# Reading a nanobody interface through its side chains

A tyrosine on one of the target's strands meets much of this nanobody's CDR2 loop, and nearby strands offer both hydrophobic and charged side chains. The target is an invasion associated locus B family protein from Devosia sp. Root105, possibly just one domain of it. Every structure and binding outcome here is computed, not measured.

Target sequence: MFSLVLVGGAGVGYLLWRQSLPIATAVDAVSAAAPDPAPTAPVAANPKVERIEDWFVICPADAATACYMEQQHSAREAKGIVFAWTVWRDAGGVVHAAWRTPADVATNRGLTLDIGDGKLRTVPFARCDAGKCVVQAILAPDYLSKLATAAEIFAVVVPTATGKPVRFVLSSNGFTEALARLGATR

Starting nanobody: QVQLVESGGGLVQAGGSLRLSCAASGLTVSNYNMGWFRQAPGKEREFVAAITFIGITFYADSVKGRFTISRDNSKNTQYLQMNSLKPEDTAVYYCAAGDFPGHFGPDGFDYWGQGTQVTVSS

The predicted pose of the binder on its target:
């Protein structure tokens, strides 16, 4: 279930096209997975959550367990998260990513990632239910380097209702620092 | 409609083991962060364990090393294996599911089961 297909982009036409895609209506800004500032019932803090720009780094309190990083997008009128991007390292140090999308997307069109480098990358959906779909991939070192300097990142899906692509606007702000926190074993 | 149904609770002597199950319908467990909470009489509901949709697990300090959370995607079910049980583990245990992986308080979970009683006698 793991395919990252790299497709080369076009010059000026590509740049105009990527800026013309409608933004998915559910996204106002990168939303934080911040804890509720007025907790009803305090619980021993596990996990530890640190915000690094547009990323949350989530770690178990035990230093022996791996951390992960995530940015989540919600809509003011939707319940729950409408899009999320999660990144983690496995035991061998390989960087993985997962994206959670709305369920009402054309799964045969995949998730298209556009980091502004002229290459569109389409990843197939791994699984869907009535509420959401999941895409997973390995992030190769070359791609990680490009993410670190990306100005605008779009994740593109095709809603089944319209058949017309829309974009989620994602952020690379804090990506390198957050990823470095995943490399610390403690 | 999302339903989470816990089972496997009961009465067990201290040092014993139980395996709780949470069968889900209306959602796919591997798409959600899944968790277990518990509430003892006269106490507030507390976090026990969670497994993120990517398989990373978290445990409360009081249960670490004794409890193991897992899931079986083919059965759309998550589990809590509870070993070396103590009287202080006596509580109603709740299954929970949510989208919000960075917050493991009750506010981070959107769907809840009705709970299953676990009683550990000395």
């Amino acid at each position: 279930m793991f395919s990252l297909v790299l497709v080369g982009g076009a010059g000026v036409g590509y740049l105009l096209w990527r800026q013309s895609l409608p933004i998915a209506t559910a996204v106002d800004a990168v939303s934080a997975a911040a804890p509720d500032p007025a907790p009803t019932a305090p619980v021993a803090a596990n996990p530890k959550v640190e915000r690094i720009e547009d990323w949350f780094v989530i770690c178990p309190a035990d230093a022996a367990t791996a951390c992960y990083m995530e940015q989540q997008h919600s809509a003011r009128e939707a319940k729950g998260i409408v899009f999320a991007w999660t990144v983690w390292r496995d035991a061998g140090g390989v960087v993985h990513a997962a994206w959670r999308t709305p369920a009402d997307v054309a799964t045969n069109r995949g998730l298209t990632l556009d980091i502004g480098d002229g290459k569109l990358r389409t990843v197939p959906f791994a699984r869907c239910d009535a509420g959401k779909c999941v895409v997973q991939a390995i992030l190769a070192p070359d791609y990680l380097s490009k993410l670190a300097t990306a100005a605008e990142i779009f994740a593109v899906v095709v809603p089944t209702a319209t058949g017309k692509p829309v974009r989620f606007v994602l952020s690379s702000n804090g990506f390198t620092e957050a990823l470095a926190r995943l490399g610390a074993t403690r | 409609q999302v339903q989470l149904v816990e089972s496997g609770g009961g009465l067990v002597q201290a040092g014993g083991s139980l395996r709780l199950s949470c069968a889900a319908s209306g959602l796919t467990v591997s798409n959600y962060n899944m968790g277990w909470f518990r509430q003892a009489p006269g106490k507030e509901r507390e976090f026990v364990a969670a497994i993120t949709f990517i398989g990373i697990t978290f445990y409360a300090d009081s249960v670490k090393g004794r409890f193991t959370i897992s899931r079986d995607n083919s059965k759309n079910t998550q589990y809590l294996q509870m070993n070396s049980l103590k009287p202080e583990d006596t509580a109603v245990y709740y299954c929970a599911a949510g989208d919000f992986p960075g917050h493991f308080g009750p506010d981070g979970f959107d769907y809840w089961g009705q709970g299953t009683q676990v009683t550990v006698s000395s």

Numbering runs sequentially along each chain and follows no antibody scheme. The tyrosine is target Y68. All replacements are in the binder, and each mutant is built on and compared with the template, the best design so far. Replacements carry forward only when their mutant becomes the template.

1. Is binding better after N33Q in CDR1, or not? Prediction: Not. It's worse. Binder N33 only grazes target R100, and glutamine, the same amide on a longer arm, finds no lasting partner. So small a change in contacts does not fully explain the decline.

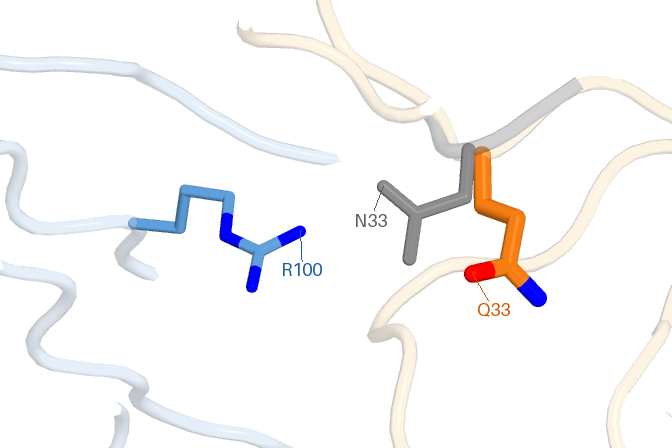
N33Q beside target R100, with the old side chain gray, the new one orange and target residues blue. Throughout, dashed lines are the polar contacts of just the one model drawn; the text counts only contacts that most of the models share.

2. Is binding preserved, improved, or reduced following N33D together with F53P in CDR2? Prediction: Greatly reduced. Binder F53 lies against target T86, A98 and R100, and the mutant has no reliable modelled pose. Proline removes that aromatic face and constrains the backbone, a plausible cause, though the new charge at 33 may contribute.

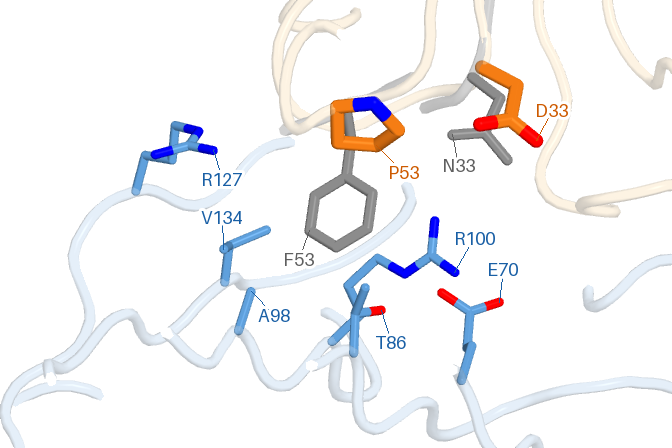
F53P and N33D, with target residues including T86, A98 and R100.

3. Hypothetically, would F53W make this binder worse or better? Prediction: Much worse. Tryptophan is aromatic too, yet the mutant cannot be placed on the target with confidence. Its larger double ring may fit poorly where phenylalanine meets target T86, A98 and R100.

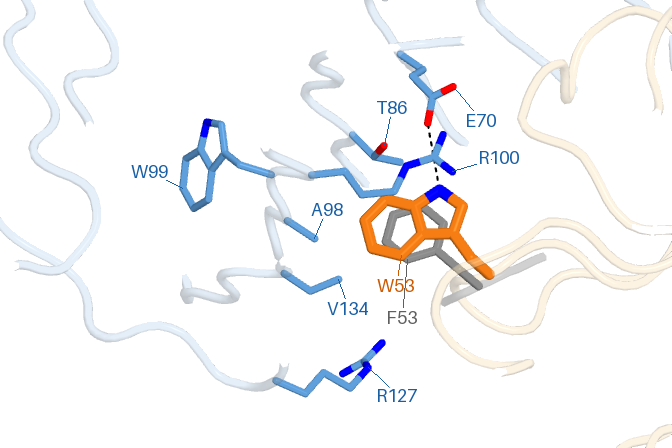
F53W near target T86, A98, R100 and V134.

4. Does G102K in CDR3 give better binding, or not? Prediction: Better, yes. Glycine only brushes target P47, V49 and I58. Lysine rests against target F56 and hydrogen-bonds to target Q72, while binder I56 gains contact with target P60. A long hydrocarbon stem with a polar tip seems to suit this mixed surface. This mutant becomes the template.

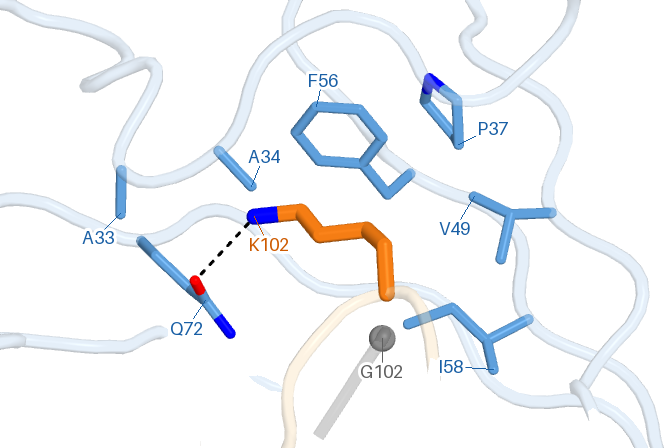
G102K among target V49, F56, I58 and Q72.

5. With K102 in place, is binding preserved, improved, or reduced by F53W? Prediction: Sharply reduced. This time there is a pose to inspect. Tryptophan keeps target A98 and R100 but trades T86 for V134. Binder I54 picks up target T86, binder N31 loses target V134, and binder I56 loses target P60. The bigger ring appears to unsettle its neighbours.

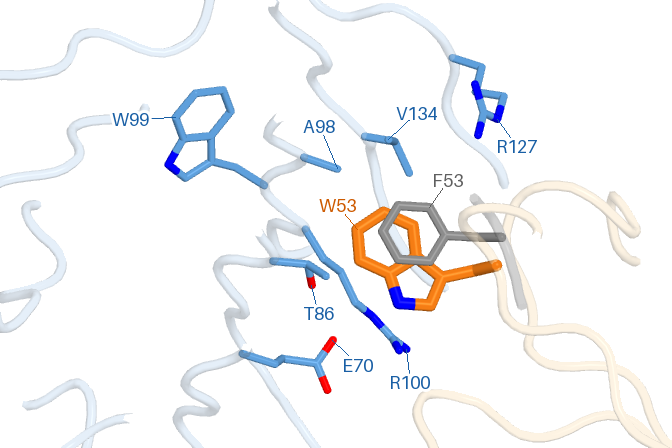
F53W with target T86, A98, R100 and V134 around it.

6. Would Y32N plus F53E make the binder worse or better? Prediction: Far worse. In the template, binder Y32 leans on target D129 and K132, and F53 occupies its usual patch. Both rings go, and no dependable pose remains. Glutamate might in principle pair with target R100, but nothing here suggests that charge can stand in for packing.

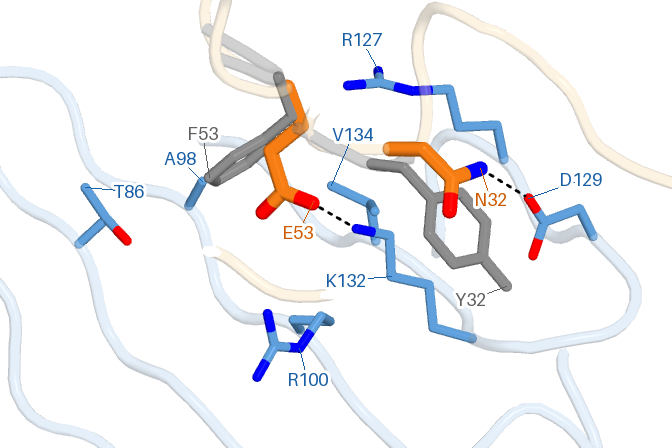
F53E and Y32N, with target T86, A98, R100, D129 and K132.

7. Is binding better after T52F in CDR2, or not? Prediction: Not. It's much worse. Threonine and phenylalanine both touch target Y68, so the ring adds no partner. Binder Y59 gains a backbone hydrogen bond to target N46, but binder I56 loses target P60 and A66, and binder K102 loses its bond to target Q72. The bulk probably shifts how the loops sit.

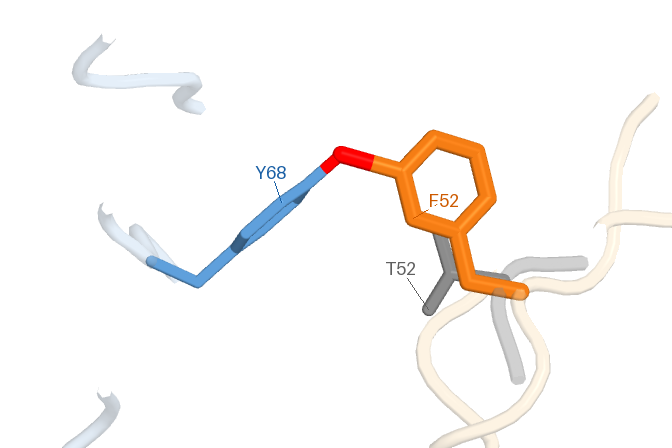
T52F next to target Y68.

8. Do F53N and K102M together preserve, improve, or reduce binding? Prediction: They reduce it severely. The model offers no trustworthy arrangement of the complex. Asparagine gives up the ring at 53, while methionine keeps a long stem at 102 but lacks the amine that bonds to target Q72. Their separate costs are unknown.

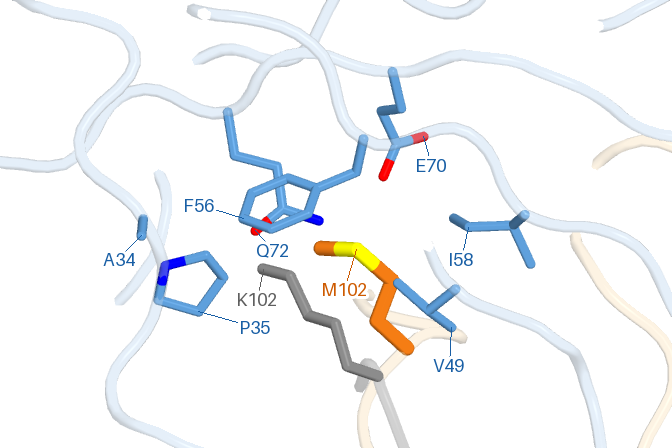
K102M near target V49, F56, I58 and Q72.

9. Would N31S in CDR1 leave the binder worse or better? Prediction: Neither, roughly. Asparagine hydrogen-bonds to target R127, D129 and the backbone of K132, and touches V134. Serine keeps the bond to R127 and sits against K132. The fuller network is apparently dispensable, and the template stays.

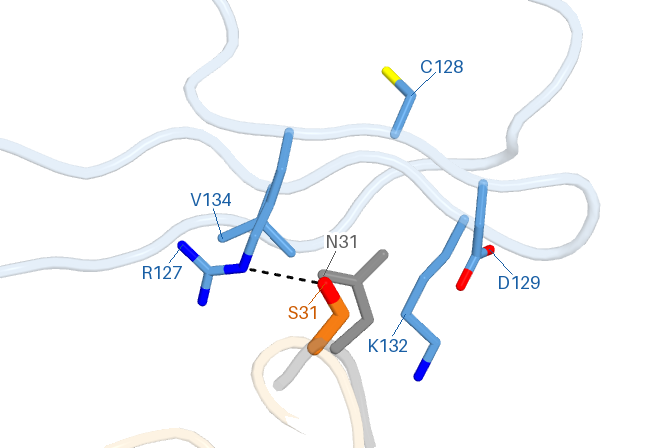
N31S beside target R127, D129, K132 and V134.

10. Does F58H in CDR2 give better binding, or not? Prediction: Not. It's worse. Binder F58 nestles among target P47, I58, P60 and Y68. Histidine adds a hydrogen bond to Y68 but loses target I58, which binder F100 now touches, and binder K102 loses its bond to target Q72. This largely nonpolar patch seems to prefer the more hydrophobic ring.

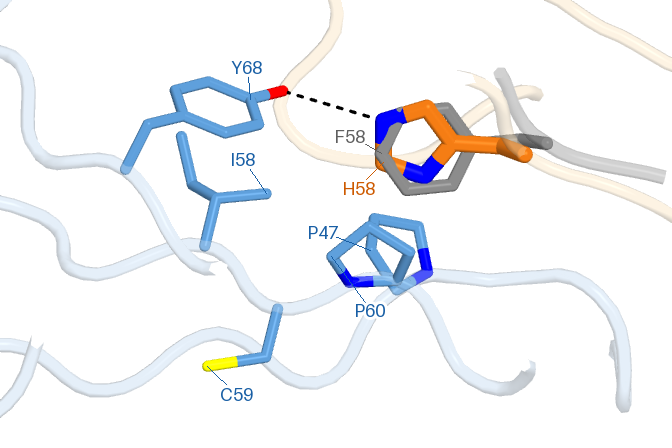
F58H among target P47, I58, P60 and Y68.

11. Is binding preserved, improved, or reduced following S30T and N33T? Prediction: Essentially preserved. Threonine at 30 keeps a hydroxyl and repeats serine's hydrogen bonds to target R127, while T33 has no steady partner. Elsewhere, binder N31 and F100 gain backbone hydrogen bonds to target K132 and Q72 respectively, and binder I56 loses target P60. The changes bring no clear net gain.

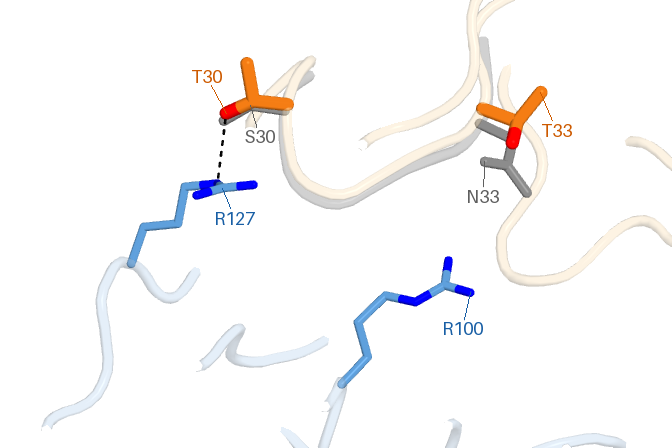
S30T and N33T with target R127 and R100.

12. Hypothetically, would T28S with F53P make the binder worse or better? Prediction: Much worse. Binder T28 touches target D129 and bonds to it through the backbone, which serine could also do. Yet no credible pose emerges. Proline at 53 is the likelier culprit, being shared with mutant 2, although it is never tested alone.

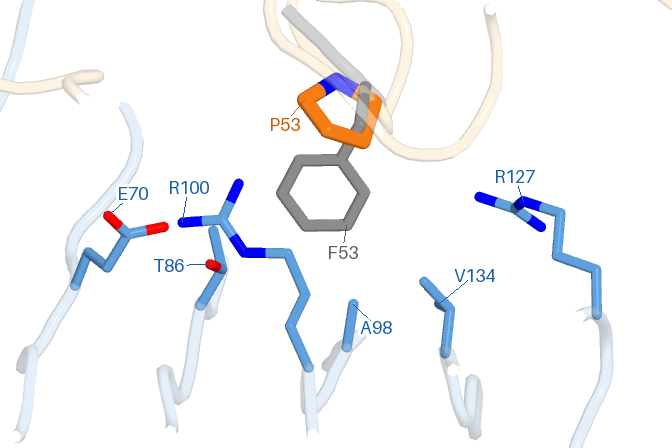
F53P near target T86, A98 and R100.

13. Is binding better after N31D and F53Y, or not? Prediction: Not. It's far worse. The complex has no convincing pose, so any explanation is tentative. Aspartate puts a negative charge where asparagine bonds to target D129, inviting repulsion, and tyrosine needs room for a hydroxyl in the patch that holds binder F53.

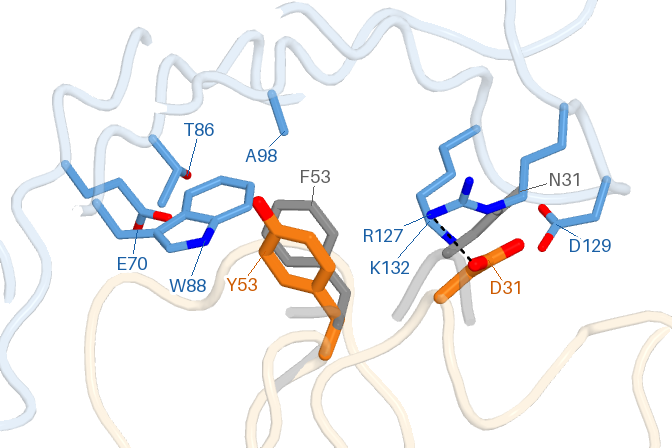
N31D and F53Y, with target T86, A98, R127, D129 and K132.

14. Do N31F and, in CDR3, D99E preserve, improve, or reduce binding? Prediction: They more or less preserve it. Binder F31 spreads across target R127, C128, D129, K132 and V134, but asparagine's side-chain hydrogen bonds disappear, as do those from binder S30 to target R127. Binder E99 keeps the salt bridges to target R100 and K132 and touches I81. Added packing may offset the lost bonds.

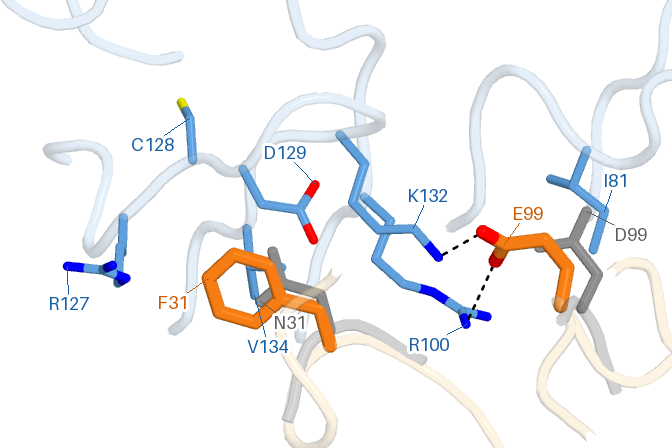
N31F and D99E among target I81, R100, R127, D129, K132 and V134.

15. Would P101F and G105N, both in CDR3, make the binder worse or better? Prediction: Better. Neither original residue has a steady target contact. Binder F101 now lies against target F56, I58, E70 and Q72, while binder N105 only skims target P37 and V43. Binder K102 loses its bond to Q72, so that bond is evidently not essential. The new ring is the likelier source of the gain, though neither replacement is tested alone. This mutant becomes the template.

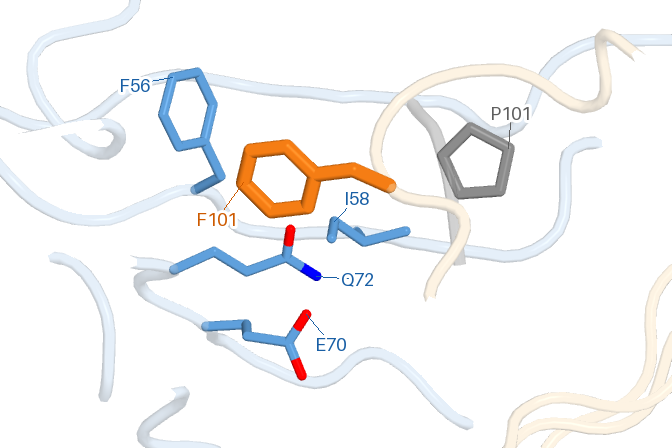
P101F against target F56, I58, E70 and Q72.

16. Is binding better after T52Q and F53Y, or not? Prediction: Not. It's worse. Binder Q52 keeps target Y68 and hydrogen-bonds to E70. Binder Y53 keeps phenylalanine's partners and hydrogen-bonds to target T86. Binder I54 also gains target T86, while binder F58 loses target C59. The contacts do not readily explain the decline, though the new bonds may not repay the cost of taking polar groups out of water.

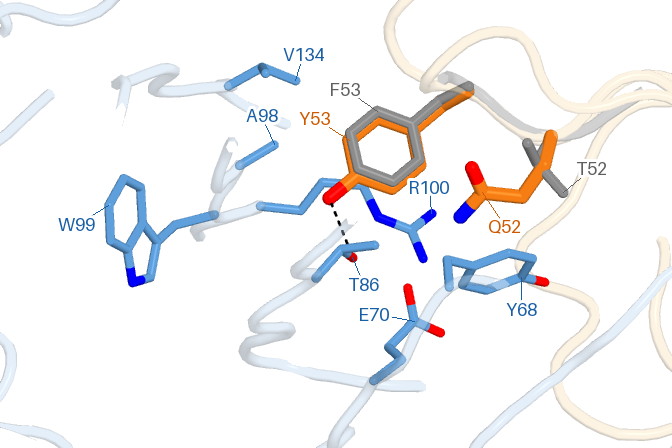
F53Y and T52Q with target Y68, E70, T86, A98 and R100.

17. Is binding preserved, improved, or reduced following I56Y and Y59M in CDR2? Prediction: Preserved, approximately. Binder Y56 keeps isoleucine's contacts with target P60, A66 and Y68, adds T65, C67 and W88, and hydrogen-bonds to the backbone of C67. Binder position 59 just grazes target A45 either way, and binder F58 loses target C59. It is unclear why the broader contact brings no benefit.

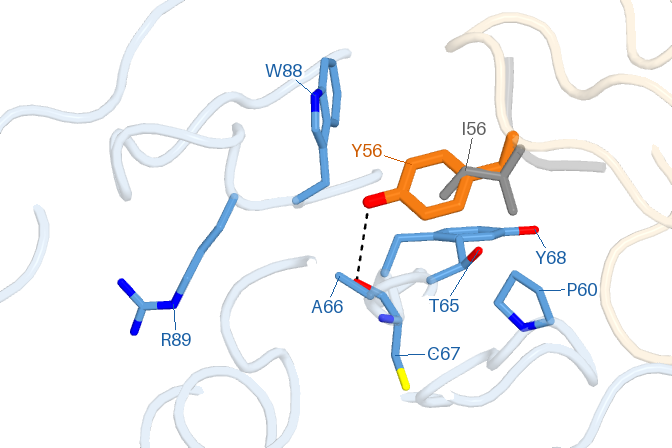
I56Y among target P60, T65, A66, C67, Y68 and W88.

18. Hypothetically, would Y32K with F100D make the binder worse or better? Prediction: Far worse. No pose can be assigned with confidence. Lysine replaces the ring lying on target D129 and K132, and may repel the latter. Binder F100 hardly reaches target Q72, but could help shape CDR3 in a way aspartate cannot. Either replacement may be responsible.

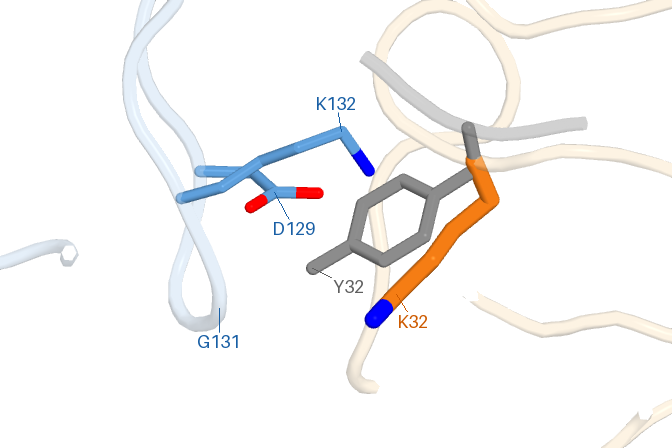
Y32K beside target D129, G131 and K132.

The best design overall is mutant 15, carrying G102K, P101F and G105N. It is predicted to bind far better than the starting nanobody, with a confidently modelled interface.

Final nanobody: QVQLVESGGGLVQAGGSLRLSCAASGLTVSNYNMGWFRQAPGKEREFVAAITFIGITFYADSVKGRFTISRDNSKNTQYLQMNSLKPEDTAVYYCAAGDFFKHFNPDGFDYWGQGTQVTVSS

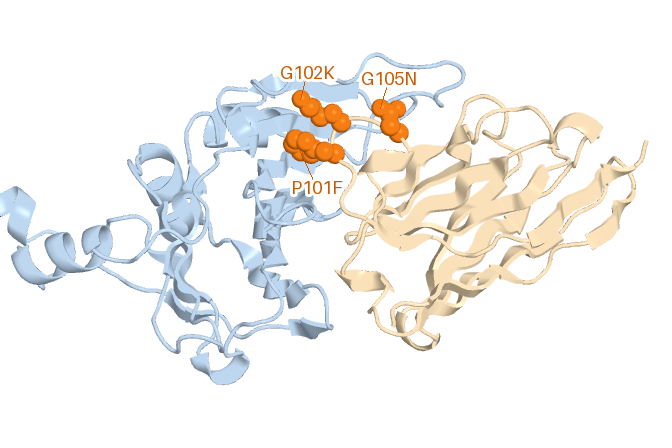
The final complex, with the target pale blue, the binder pale orange and the side chains that differ from the start as orange spheres.

So what does this target want? In CDR2, the predictions favor phenylalanine at binder 53, against target T86, A98 and R100, and at binder 58, among target P47, I58, P60 and Y68. They favor a compact threonine at binder 52, with hydrophobic side chains at 54 and 56 completing the cover of target Y68.

In CDR3, they favor lysine at binder 102, along target V49 and F56, and the pairing of F101 with N105, in which the ring covers target F56, I58, E70 and Q72. An acid at binder 99 pairs with target R100 and K132. In CDR1, binder T28, S30, N31 and Y32 line the target's stretch from R127 to V134. Position 31 accepts serine, and phenylalanine at least alongside E99.

The predictions argue against replacing binder F53, since every mutant that does so fares worse, and against a bulky ring at 52, histidine at 58 or glutamine at 33. Binder Y32 is safest kept, though it is only ever changed in company. Extra hydrogen bonds or contacts alone do not ensure better predicted binding: the gains here come from giving CDR3 side chains that reach the surface around target F56 while leaving CDR2 intact.